The starting design is an antibody Fv modelled against a DUF4258 domain-containing protein from Acidithiobacillus, possibly one domain of it. It sits mainly on two target loops. All structures and binding effects here are computed predictions, not experimental findings.

Target: MTIRGIAESTLDAVLRNPGQIVTVKNGLVAYQSVVFSDTGPNMLIRVIVTHGELPLRVVTVYQTSKITKYWRAS

Starting design: VH: EVQLQQSGAELVRPGASVKLSCTASGFTFTKSYMHWVKQRPEQGLEWIGRINPQRGIIRYAPKFQDKATITADTSSNTAYLQLSSLTSEDTAVYYCTRTPIYKDSGMDYWGQGTTLTVSS VL: DIQMTQTTSSLSASLGDRVTISCRASQDIDDHLNWYQQKPDGTVKLLIYYADSLESGVPSRFSGSGSGTDYSLTISNLEQEDIATYFCQQYKSLPLTFGGGTKVEIK

Numbering runs sequentially along each chain. Binder residues are marked heavy or light, and all others belong to the target. The heavy chain meets V34, the loop from F36 to N42, K66, T68 and W71, while the light chain meets T39, P41, S65 and K66. Each round mutates the working design, the best so far, and only improvements are kept.

Problem: Heavy Y102, in CDR-H3, rests against V34 and W71. Is binding gained or reduced with heavy Y102V?

Solution: Greatly reduced, the model predicts, and no reliable pose emerges. Valine is probably too short to replace the ring on this hydrophobic patch.

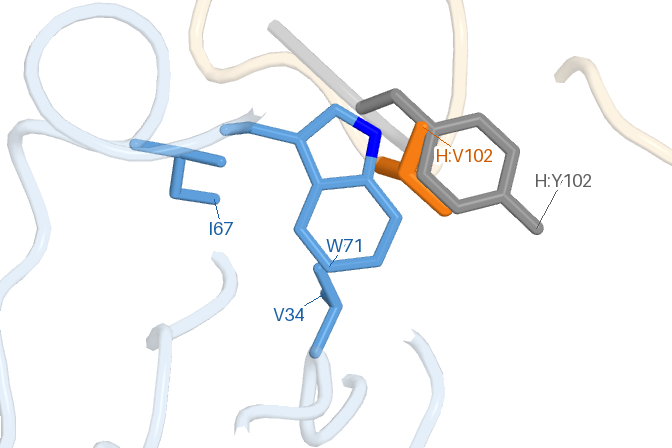
Heavy Y102V by V34, I67 and W71, with the old side chain gray, the new orange and the target's residues blue. Dashes in these pictures mark polar contacts in a single prediction; the description keeps to bonds found in a majority of the models.

Problem: Heavy R50, in CDR-H2, hydrogen-bonds to the S37 backbone. Heavy D104, in CDR-H3, touches K66 and bonds to T68's side chain and backbone. Which way do heavy R50H and D104S shift affinity?

Solution: Downward; affinity likely drops. The histidine makes no lasting contact, and the serine bonds only to the I67 backbone. Either loss could be responsible.

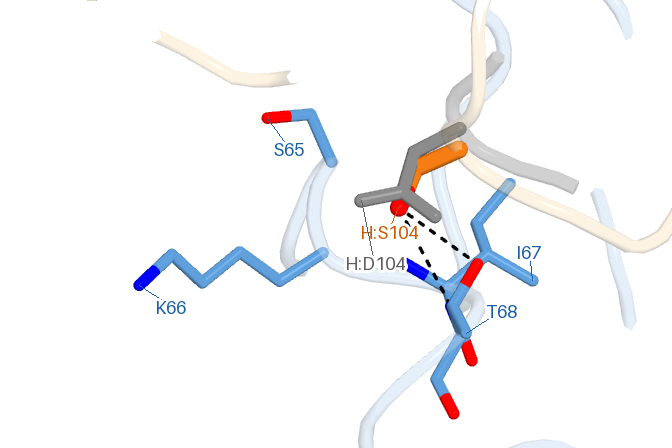
Heavy D104S with S65, K66, I67 and T68.

Problem: Heavy R55, in CDR-H2, lies against F36 and forms a salt bridge with D38. Does heavy R55E weaken or strengthen the association?

Solution: Neither, in the prediction, although glutamate puts a like charge near D38. The contacts do not explain this tolerance, but the bridge seems dispensable.

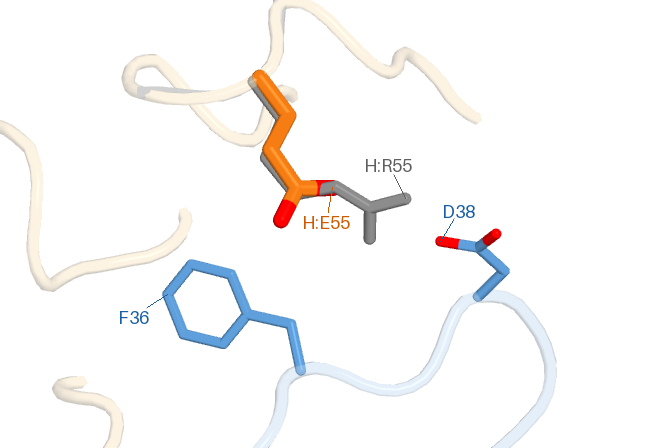
Heavy R55E with F36 and D38.

Problem: Heavy R50 and R59, both in CDR-H2, bond to the backbones of S37 and D38 respectively. Would heavy R50P with R59K make a stronger or weaker candidate?

Solution: Much weaker, it seems, with no dependable pose. Proline cannot donate a hydrogen bond and may distort the binder, though the lysine could also contribute.

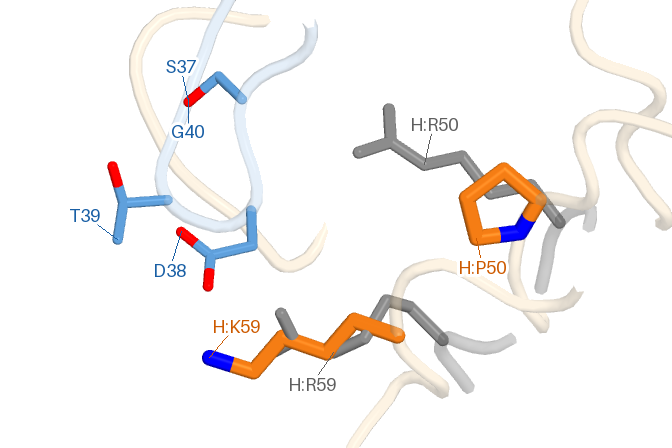
Heavy R50P and R59K with S37, D38, T39 and G40.

Problem: Heavy N52, in CDR-H2, only grazes F36. Is binding enhanced by heavy N52M?

Solution: Yes, predicted binding is enhanced, and the mutation joins the working design. Methionine settles against F36 and heavy Y33 gains packing with N42, while heavy R55 loses its salt bridge. A flexible, nonpolar side chain probably suits the phenyl ring better than a short amide.

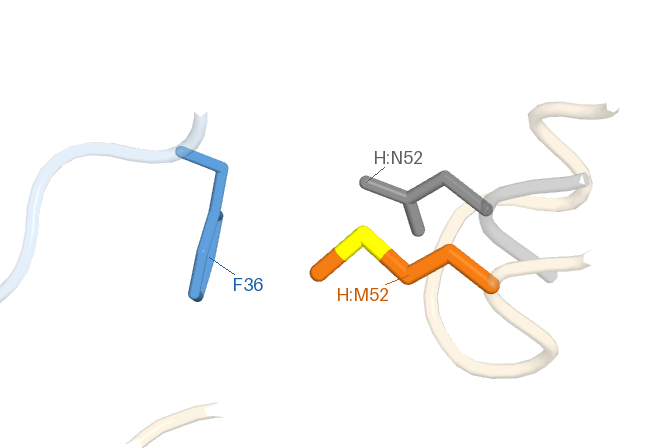
Heavy N52M with F36.

Problem: Heavy Y102 covers V34 and W71, while heavy D104 touches K66 and bonds to I67 and T68. Is binding gained or reduced with heavy Y102K and D104L?

Solution: Sharply reduced in the model, which finds no convincing pose. Putting charge at a hydrophobic patch and removing a hydrogen-bonding side chain could both hurt.

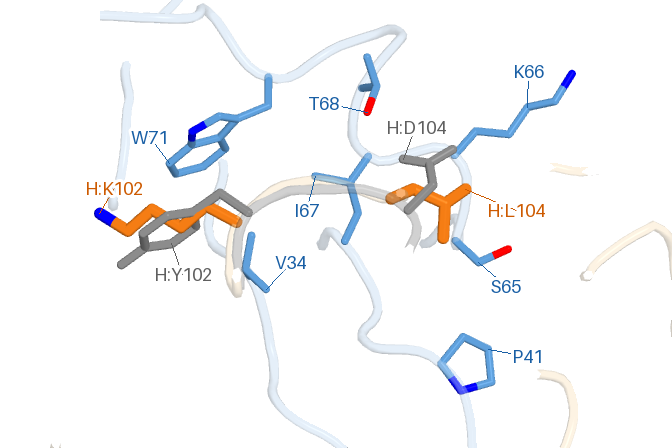
Heavy Y102K and D104L, laid onto the earlier pose, with V34, P41, S65 to T68 and W71.

Problem: Heavy I101, in CDR-H3, contacts F36 and bonds through its backbone to N42. Light K92, in CDR-L3, skims T39, G40 and P41. Which way do heavy I101L and light K92N move affinity?

Solution: Upward; affinity likely rises, and both enter the working design. Leucine keeps F36 but drops the N42 bond, and asparagine remains peripheral. Light H32 and light Y50 gain contact with S65, suggesting a better seated light chain. Neither mutation can be credited alone.

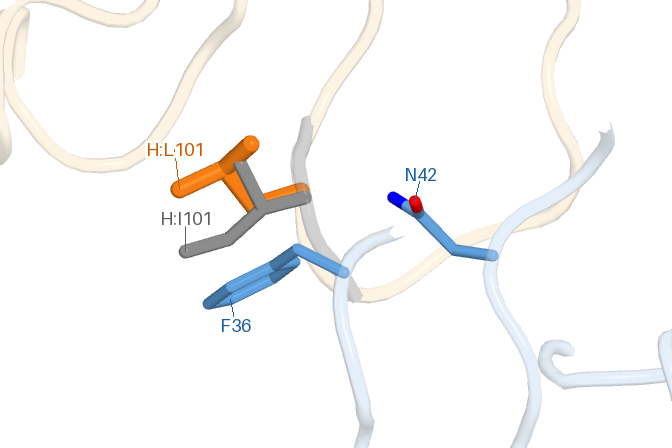
Heavy I101L with F36 and N42.

Problem: Heavy Y33, in CDR-H1, touches and hydrogen-bonds to N42, and heavy R50 bonds to S37. Do heavy Y33G and R50Y weaken or strengthen the association?

Solution: They are predicted to weaken it greatly. The new tyrosine preserves the S37 backbone bond, but glycine loses hold of N42. That gap is a plausible cause, though the changes are not separated.

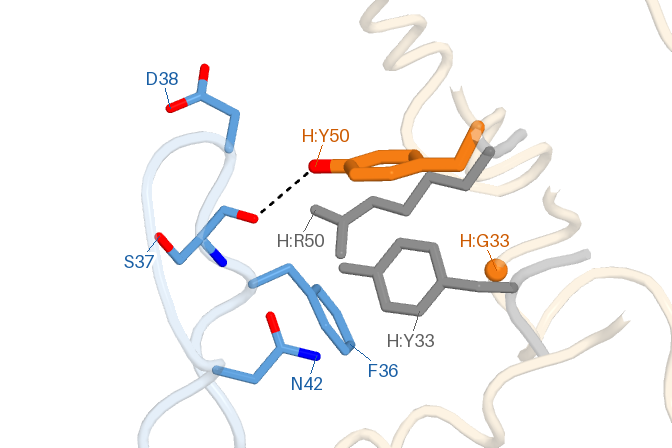
Heavy Y33G and R50Y with F36, S37, D38 and N42.

Problem: Heavy L101 lies on F36, and light N92 brushes T39 to P41. Would heavy L101V with light N92K be a stronger or weaker candidate?

Solution: Weaker, it seems. Valine keeps F36 and restores the backbone bond to N42, lysine stays peripheral, and light L94 loses a contact with D38. Evidently the N42 bond does not guarantee improvement.

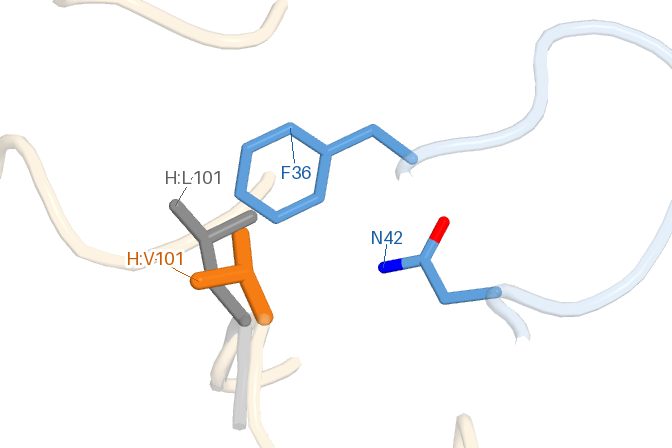
Heavy L101V with F36 and N42.

Problem: Heavy R59 now contacts D38 and forms a salt bridge with it, while heavy Y102 spans V34, F36 and W71. Is binding enhanced by heavy R59E with Y102F?

Solution: No, it is greatly diminished in the prediction. Phenylalanine keeps all three contacts, but the pose shifts and light Y50 loses packing with S65. Glutamate remains against D38 without the bridge, so repulsion is a suspect, though the missing hydroxyl may also matter.

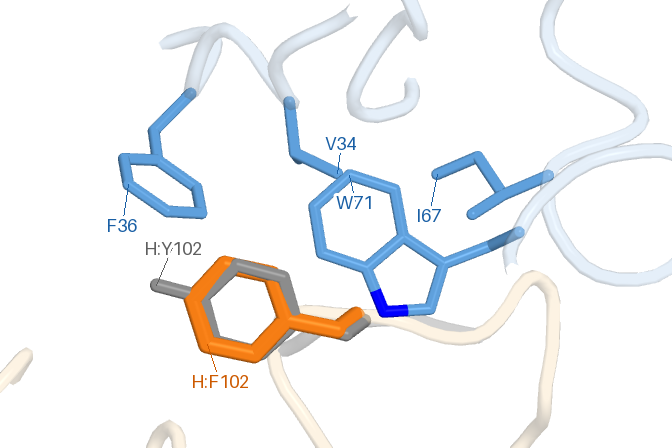
Heavy Y102F with V34, F36, I67 and W71.

Problem: Heavy D104 touches K66 and hydrogen-bonds to I67 and T68. Is binding gained or reduced with heavy D104L alone?

Solution: Heavily reduced, by the model's estimate. Leucine only brushes S65, I67 and T68, and light Y50 lets go of S65. A nonpolar side chain cannot replace the carboxylate's hydrogen bonds, which probably anchor this region.

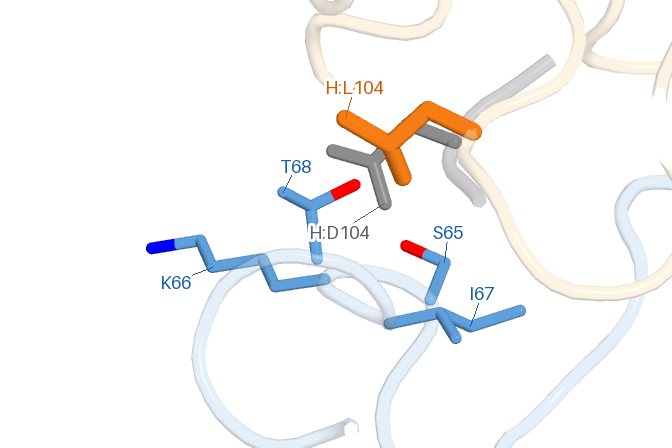
Heavy D104L with S65, K66, I67 and T68.

Problem: Heavy L101 rests on F36. In which direction does heavy L101Y shift affinity?

Solution: Downward; affinity likely drops. Tyrosine still meets F36, but heavy Y102 loses V34 and F36. The larger ring may crowd its neighbour.

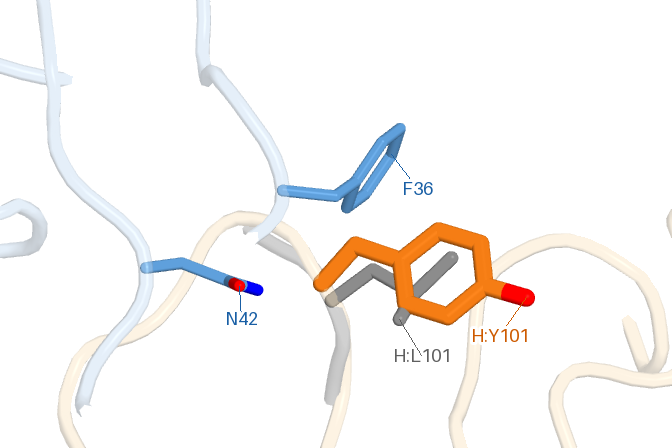
Heavy L101Y with F36 and N42.

Problem: Light Y91, in CDR-L3, sits against P41. Does light Y91F weaken or strengthen the association?

Solution: It is expected to do neither. Phenylalanine retains the P41 contact, so the hydroxyl appears unnecessary.

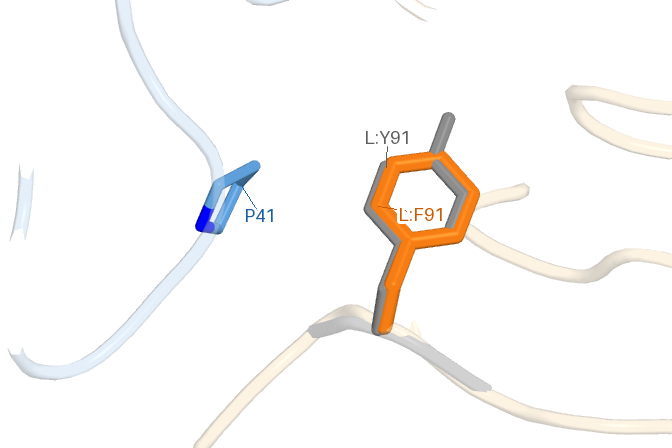
Light Y91F with P41.

Problem: Heavy Y33 holds N42, and heavy D104 engages K66, I67 and T68. Would heavy Y33N with D104N be a stronger or weaker candidate?

Solution: Far weaker, it seems. Heavy N33 makes no stable contact, and heavy N104 turns toward P41 and the N42 and S65 backbones. Heavy L101 gains a bond to N42 and heavy K103 meets T68, but these apparently cannot replace the original contacts.

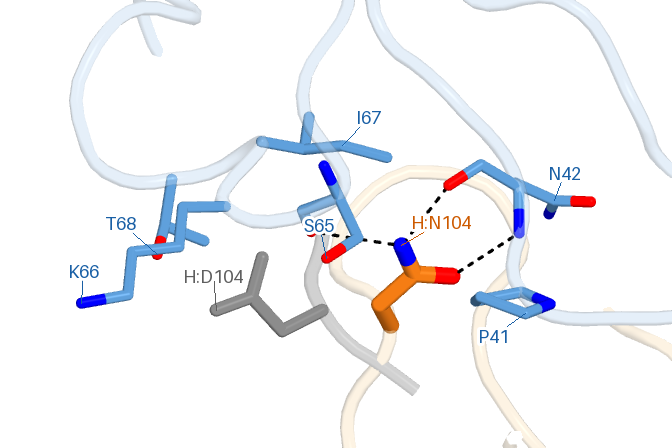
Heavy D104N with P41, N42 and S65 to T68.

Problem: Heavy L101 contacts F36, while heavy K103, also in CDR-H3, grazes I67 and T68. Is binding enhanced by heavy L101V with K103H?

Solution: No, modelled binding is diminished. Valine again keeps F36 and bonds to N42, and histidine meets T68. Heavy D104 trades one T68 bond for packing, and light H32 loses packing with S65. Both valine variants fall short, hinting that leucine fits better, but neither isolates it.

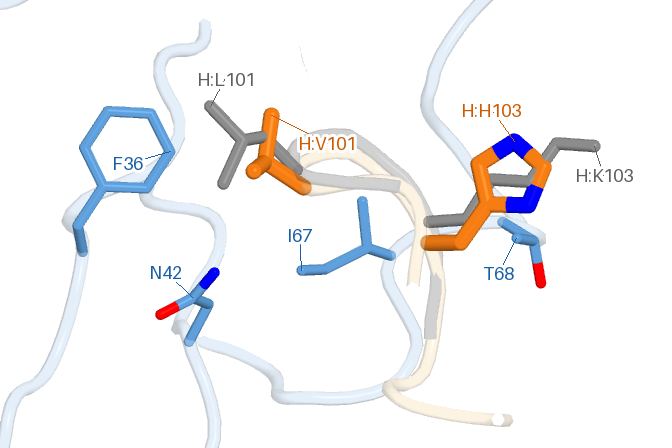
Heavy L101V and K103H with F36, N42, I67 and T68.

Problem: Light Y50, in CDR-L2, bonds to S65 and lies against S65 and K66, while light Y91 contacts P41. Is binding gained or reduced with light Y50F and Y91L?

Solution: Neither; predicted binding is about unchanged. Phenylalanine keeps the packing without the bond, leucine scarcely reaches P41, and heavy D104 adds packing with T68. The lost contacts may be minor, or offset by that gain.

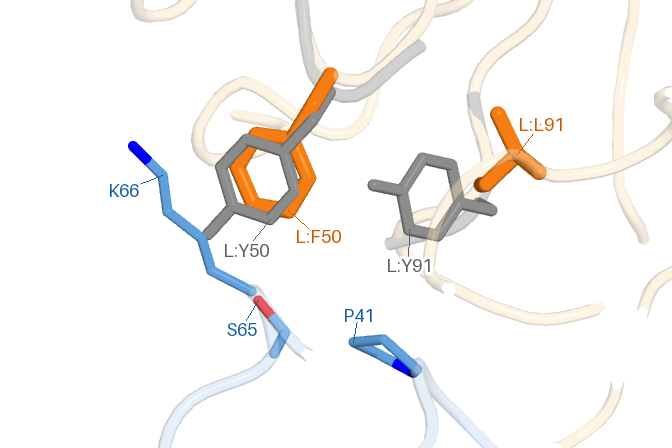
Light Y50F and Y91L with P41, S65 and K66.

Problem: In CDR-L3, light S93 skims T39 and G40, while light L94 touches D38 and T39 and shares a backbone bond with T39. Which way do light S93E and L94R shift affinity?

Solution: Downward; affinity likely drops. Glutamate stays peripheral. Arginine keeps the T39 bond and adds a hydrogen bond and salt bridge to D38, but leucine's packing disappears, as does that of heavy R59 on D38. The two arginines may compete for one aspartate.

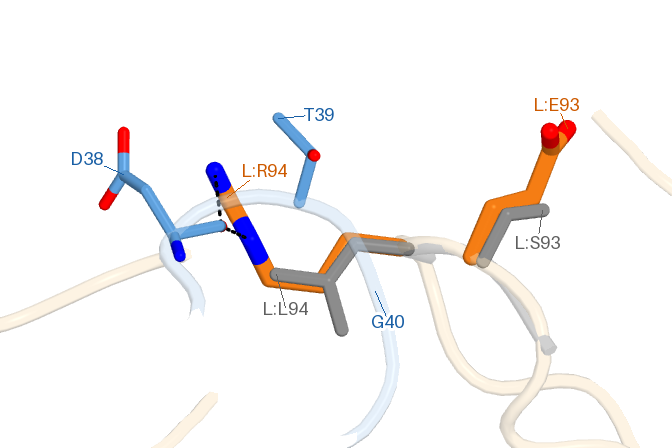
Light S93E and L94R with D38, T39 and G40.

The best design carries heavy N52M, heavy I101L and light K92N. It is predicted to bind far better than the start, with moderate confidence in its interface.

Final design: VH: EVQLQQSGAELVRPGASVKLSCTASGFTFTKSYMHWVKQRPEQGLEWIGRIMPQRGIIRYAPKFQDKATITADTSSNTAYLQLSSLTSEDTAVYYCTRTPLYKDSGMDYWGQGTTLTVSS VL: DIQMTQTTSSLSASLGDRVTISCRASQDIDDHLNWYQQKPDGTVKLLIYYADSLESGVPSRFSGSGSGTDYSLTISNLEQEDIATYFCQQYNSLPLTFGGGTKVEIK

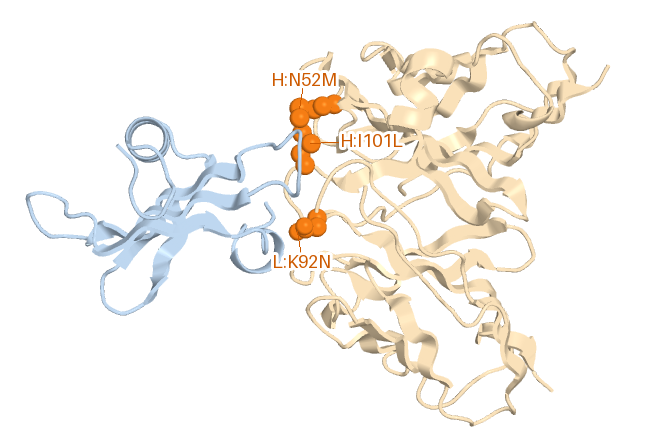
The final complex, with the target pale blue, the binder pale orange and the changed side chains as orange spheres.

For this target, the predictions favor nonpolar cover over V34, F36 and W71: methionine at heavy 52, leucine at heavy 101 and tyrosine at heavy 102. They also favor aspartate at heavy 104 for bonding to I67 and T68. On evidence from paired mutations, they support keeping heavy Y33 at N42, heavy R50 and R59 at S37 and D38, and light L94 at T39. Heavy 55 and light 50 and 91 appear more forgiving.

The predictions argue against a small side chain at heavy 102, a bulky ring at heavy 101 or a nonpolar one at heavy 104, and suggest caution about adding a salt bridge at the expense of existing packing.